The target is the RNase III domain of Ribonuclease 3 from Leifsonia xyli subsp. xyli.

Target sequence: RSALLEKLGVDIDPELLELALTHRSYAYENGGIPNNERLEFLGDSILGQAVTVKLFRENPGLDEGELAKRRASLVSSVALAEVARGIGLGEYLLLGRGENQSGGREKASILADTVEAVIGAVYLDAG

Starting antibody Fv: VH: QVQLVQSGAEVKKPGASVKVSCKASGYRIRSLNINWVRQATGQGLEWMGWMLPIIFQLGYAQKFQGRVTMTRNTSISTAYMELSSLRSEDTAVYYCARLRLLDREDSSYALDVWGQGTTVTVSS VL: QSVLTQPPSVSAAPGQKVTISCSGSSSDTLRVPVYWYQQLPGTAPKLLIYSNNKRPSGIPDRFSGSKSGTSATLGITGLQTGDEADYYCGTPDPTEKGGVVFGGGTKLTVL

All structures and changes in binding described here are computed predictions, and none has been checked by measurement.

## Variant 1: H:R104Y

H:R104Y, in CDR-H3, underperforms the starting design in silico and is dropped. (H: and L: mark the binder's heavy and light chains, target residues have no prefix, and each chain is numbered sequentially.) The substitution trades a flexible, positive side chain for a neutral aromatic one. Neither design can be placed reliably on the target, so contacts cannot explain the loss.

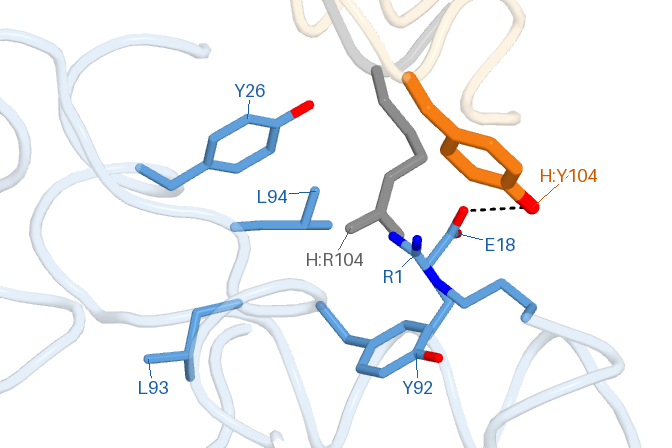
H:R104Y near target E18, Y92 and L94, with the old side chain in gray, the new one in orange and the target's residues in blue. These views use one predicted model apiece and draw its polar contacts as dashes; some don't hold up in repeat predictions, and the text doesn't count them.

## Variant 2: H:W50Q

With H:W50Q in CDR-H2, the variant underperforms the start in silico, so tryptophan stays. The binding mode is uncertain before and after. Glutamine offers much less nonpolar surface than an indole ring, which is a possible but unconfirmed cause.

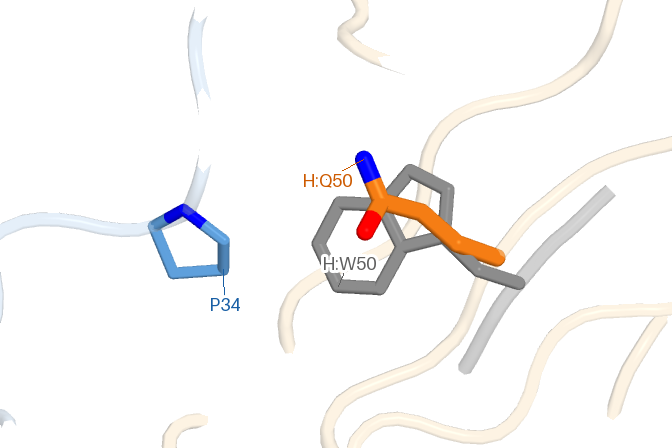
H:W50Q beside target P34.

## Variant 3: H:R100N

The CDR-H3 substitution H:R100N underperforms in silico, leaving the start as the best design so far. Asparagine gives up both the charge and the reach of arginine. Without a dependable model of either complex, it is unclear which matters.

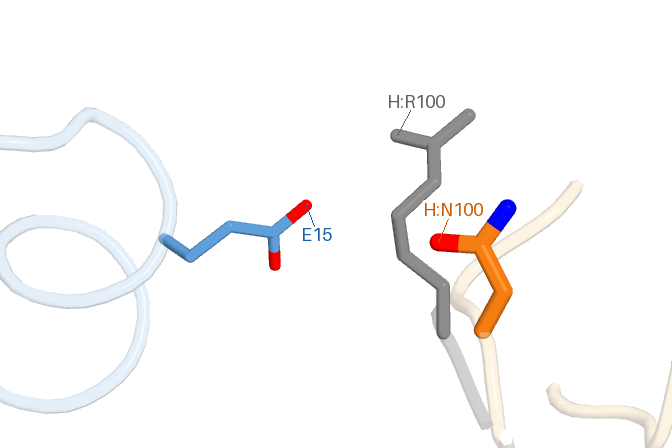
H:R100N shown with target E15.

## Variant 4: H:L101W

H:L101W, also in CDR-H3, performs about level with the start in silico and is not kept. The leucine's contacts are unknown in the starting design, whereas the tryptophan lies against target E18, Y26 and L94 and hydrogen bonds to Y26. There appears to be room for a large ring here, though filling it brings no clear predicted benefit.

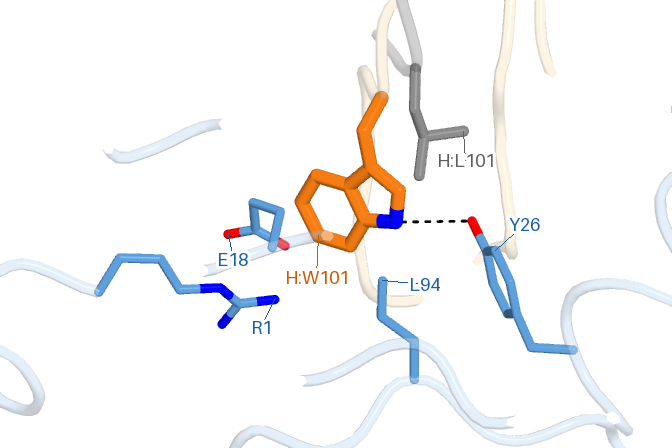
H:L101W among target E18, Y26 and L94.

## Variant 5: L:P92L

L:P92L, in CDR-L3, outperforms the start in silico and becomes the best design so far. The proline version has no trustworthy placement on the target, while the new leucine rests against target N30. Leucine reaches farther and lifts proline's restriction on the backbone, and either effect could help the loop settle against the target.

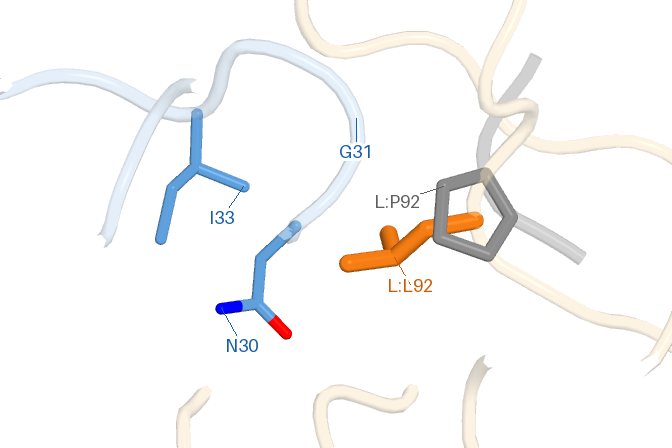
L:P92L next to target N30, G31 and I33.

## Variant 6: H:I54R

Adding H:I54R in CDR-H2 gives a variant that underperforms the best design so far by a wide margin in silico, and it is discarded. Isoleucine nestles against target L16 and L124, two helical residues that form a nonpolar patch. With arginine, the complex no longer has a well-defined arrangement. The likely reason is that a long, charged side chain fits poorly against leucines, which cannot compensate it for lost water.

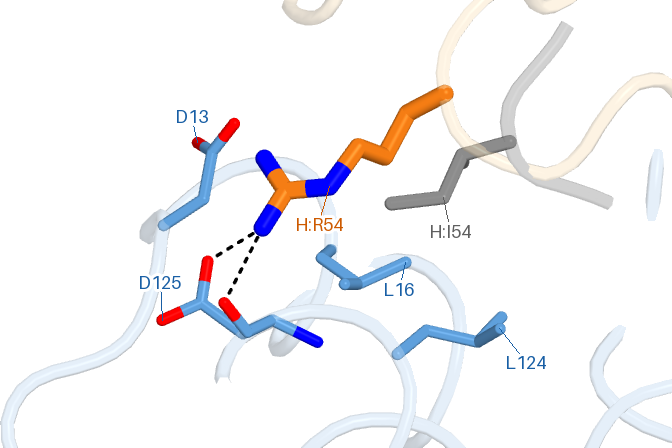
H:I54R with target D13, L16, L124 and D125.

## Variant 7: H:R28K

In silico, the CDR-H1 substitution H:R28K roughly matches the best design so far, and arginine is retained. Arginine forms a salt bridge with target D125, whereas lysine keeps the charge but finds no lasting partner. This particular bridge therefore seems to add little to predicted binding.

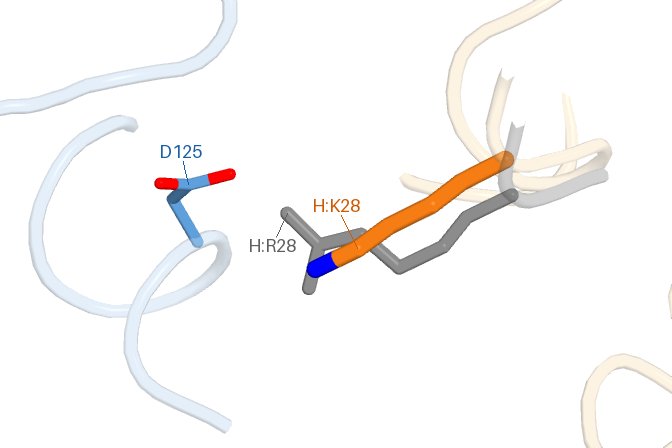
H:R28K near target D125.

## Variant 8: H:R104Y

H:R104Y, now made in the design carrying L:P92L, underperforms sharply in silico and is again dropped. In this background the arginine's role is visible: it forms a salt bridge with target E18, hydrogen bonds to the backbone of Y92 and leans on L94. The tyrosine variant cannot be positioned with confidence. A phenol ring could supply some packing, but probably cannot replace arginine's charge and its several hydrogen bond donors.

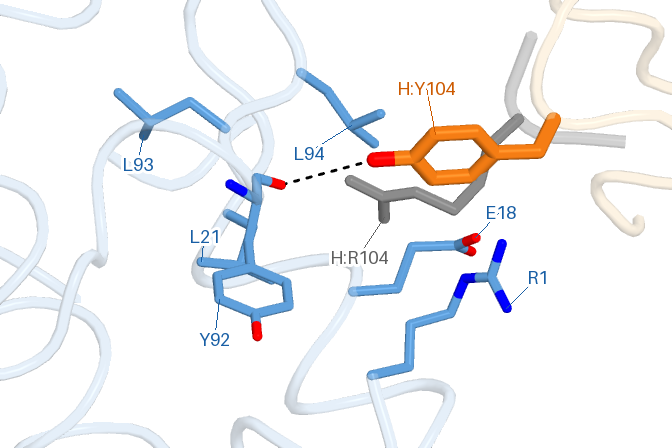
H:R104Y with target E18, L21, Y92, L93 and L94.

## Variant 9: L:K97D

Reversing a charge in CDR-L3 with L:K97D leaves performance essentially unchanged in silico, so lysine remains. Both side chains only graze target G31 and G32. These loop glycines have no charged group to pair with, which may explain why either sign is tolerated.

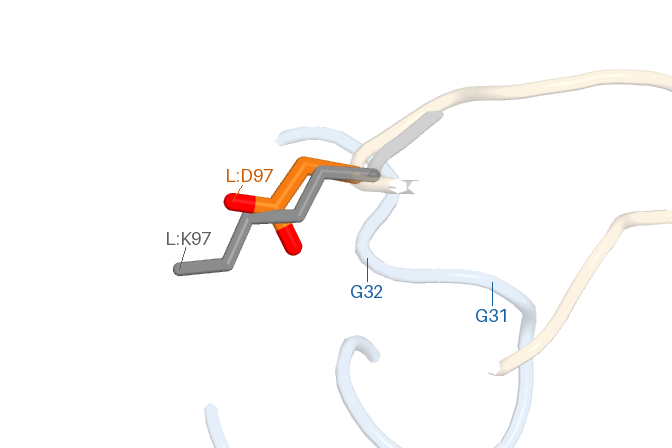
L:K97D alongside target G31 and G32.

## Variant 10: H:I55T

The CDR-H2 variant H:I55T outperforms the best design so far in silico and is carried forward. Isoleucine contacts target L19 and L39 while its backbone hydrogen bonds to R38. Threonine keeps only the backbone bond.

Contacts also shift in other loops. H:Y27 moves its hydrogen bond from target D13 to E15 and picks up packing with P14. H:R30 exchanges a bond to the L124 backbone for a salt bridge with D13, and H:R100 loses its bridge to E15. The smaller, more polar residue may let the binder seat itself differently, since the local loss of packing does not explain a gain.

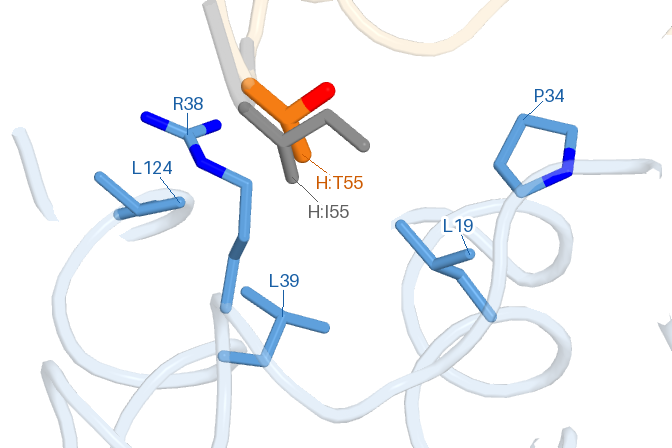
H:I55T amid target L19, P34, R38 and L39.

## Variant 11: H:S31K/L:L92H

H:S31K/L:L92H changes CDR-H1 and CDR-L3 together and greatly underperforms in silico, so neither substitution is kept. Beforehand, H:S31 sits against target D13 and hydrogen bonds to it, and L:L92 touches N30. Afterward, no reliable binding mode emerges. Lysine might be too long for serine's place despite the nearby acid, or histidine might be a poor stand-in for leucine. The pair does not reveal which is responsible.

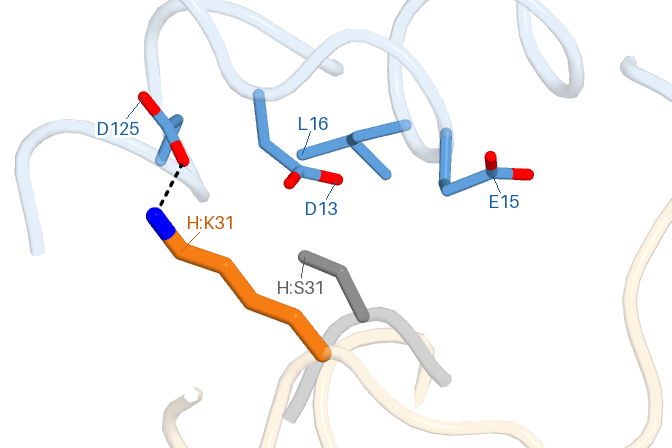
H:S31K near target D13, E15, L16 and D125.

## Variant 12: H:I54Y

Placing an aromatic ring in CDR-H2 with H:I54Y underperforms in silico, and isoleucine stays. Isoleucine touches both target L16 and L124, but tyrosine keeps only L124. Elsewhere, H:Y27 loses its contacts with P14 and E15 and H:R28 loses a salt bridge with D13, although H:R100 gains packing and a bridge with E15. Taken with the arginine variant, this suggests that the leucine patch prefers a compact aliphatic side chain to a larger one with a polar tip.

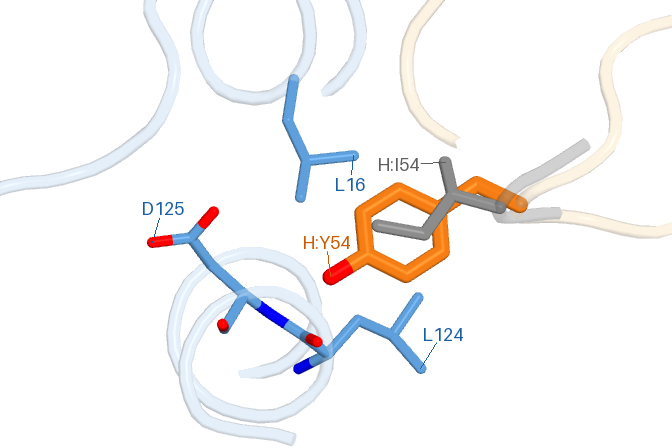
H:I54Y beside target L16, L124 and D125.

## Variant 13: H:L101V

H:L101V shortens a CDR-H3 side chain and underperforms the best design so far in silico, so it is set aside. Leucine lies against target E18 and L94. Valine keeps both and adds Y26, while the hydrogen bond from H:S107 moves from Y26 to E29. These contacts offer no obvious reason for the loss. Since tryptophan is tolerated in the starting design, valine's shorter reach or its branching next to the backbone may be what disturbs the loop.

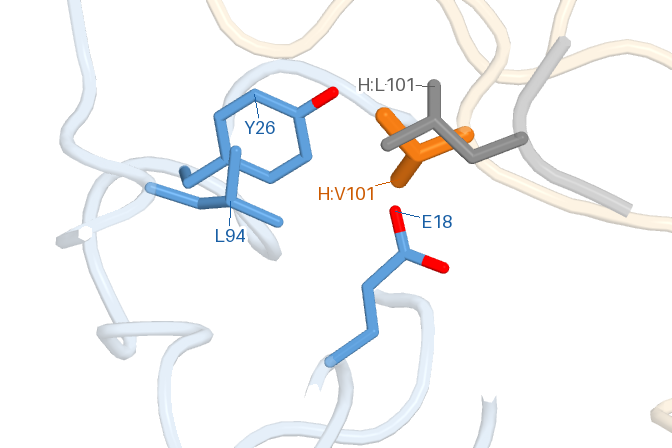
H:L101V with target E18, Y26 and L94.

## Variant 14: H:Y109H

The variant with H:Y109H in CDR-H3 is on a par with the best design so far in silico and is not adopted. Tyrosine and histidine both rest on target Y26, N30 and I33. A flat ring of either size appears sufficient for this surface.

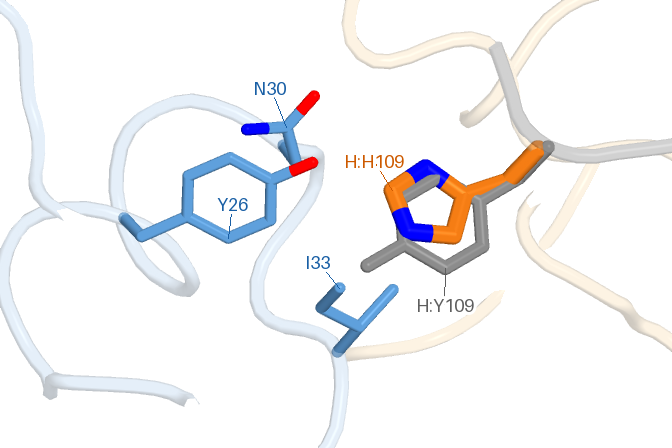
H:Y109H near target Y26, N30 and I33.

## Variant 15: H:L52I

H:L52I, in CDR-H2, outperforms by a large margin in silico and becomes the best design so far. Both isomers contact target P34. Elsewhere, H:Y27 loses packing with D13 and P14, H:R28 loses its salt bridge with D125, and L:R31 comes close to the similarly charged R97. None of this accounts for so large a gain. Isoleucine's branching may fit the proline ring better or steady the loop, but that is conjecture.

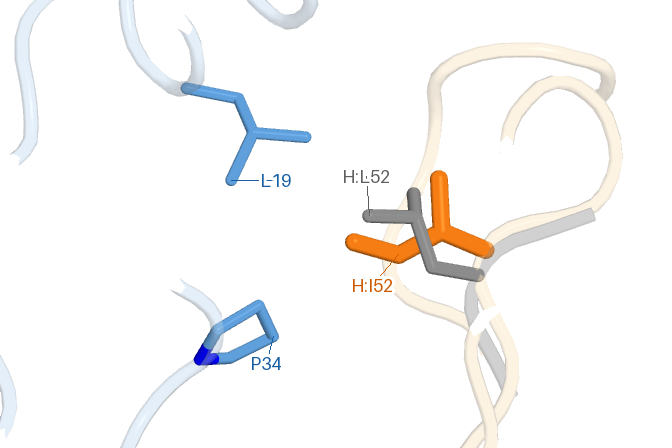
H:L52I next to target L19 and P34.

## Variant 16: H:Q57D/H:S107G

Together, H:Q57D/H:S107G, in CDR-H2 and CDR-H3, outperform the best design so far in silico, and both are kept. H:Q57 lies against target R38, and aspartate preserves that contact while adding a salt bridge. H:S107 touches and hydrogen bonds to Y26, whereas glycine only brushes Y26 and N30.

Meanwhile, the backbone of H:R104 gains a hydrogen bond to Y26, L:V32 meets N30, L:L92 shifts from N30 to G31, and L:R31 is no longer close to R97. The new charge pair could drive the gain, as could a more flexible CDR-H3, but neither substitution is tested alone.

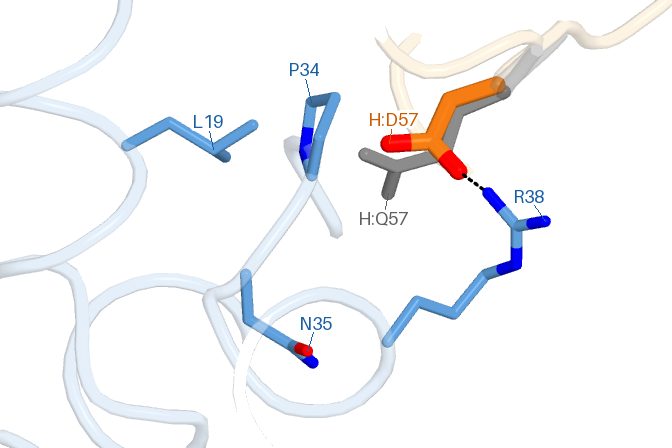
H:Q57D with target L19, P34, N35 and R38.

## The best design overall

The best design carries H:L52I/H:I55T/H:Q57D/H:S107G/L:P92L. It far outperforms the start in silico, and its interface is modelled with confidence.

Final sequence: VH: QVQLVQSGAEVKKPGASVKVSCKASGYRIRSLNINWVRQATGQGLEWMGWMIPITFDLGYAQKFQGRVTMTRNTSISTAYMELSSLRSEDTAVYYCARLRLLDREDGSYALDVWGQGTTVTVSS VL: QSVLTQPPSVSAAPGQKVTISCSGSSSDTLRVPVYWYQQLPGTAPKLLIYSNNKRPSGIPDRFSGSKSGTSATLGITGLQTGDEADYYCGTLDPTEKGGVVFGGGTKLTVL

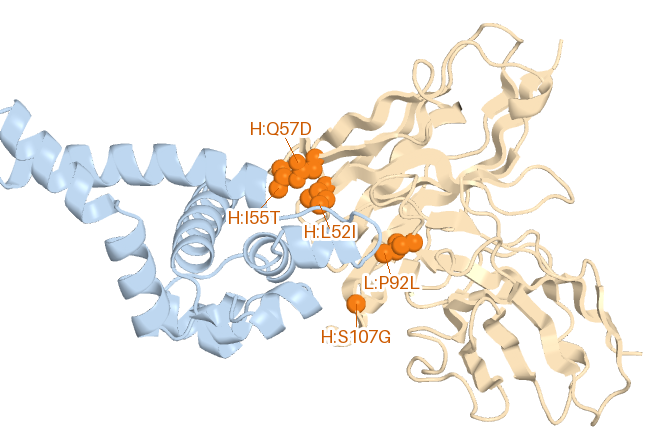
The whole final complex, with the target in pale blue, the binder in pale orange and the side chains that differ from the start as orange spheres.

## What the predictions favor

In CDR-H2, the predictions favor compact aliphatic side chains at two sites: H:I54 against target L16 and L124, and H:I52 against P34, which H:W50 also covers. Near target R38 they favor small polar residues. H:T55 bonds to it through the backbone, and H:D57 supplies a complementary charge, though the aspartate's benefit is seen only together with H:G107.

In CDR-H3, arginine is preferred at H:104, where in the final model it hydrogen bonds to the backbone of target E91, Y92 and L93 despite the nearby positive R1 and R105. Leucine suits H:101 against E18, and a ring, either tyrosine or histidine, suits H:109 against Y26 and I33.

CDR-H1 meets the acidic target residues D13, E15 and D125 with hydrogen bond donors and positive charges from H:Y27, H:R28, H:R30 and H:S31. The light chain meets the N30 to G32 loop through L:V32, L:L92 and the backbone of L:G98, with leucine favored over proline at L:92. Lysine at H:28 and aspartate at L:97 make little predicted difference.

The predictions argue most strongly against arginine at H:54, tyrosine at H:104 and the H:S31K/L:L92H pair. They also disfavor tyrosine at H:54, valine at H:101 and, in the starting background, glutamine at H:50 and asparagine at H:100.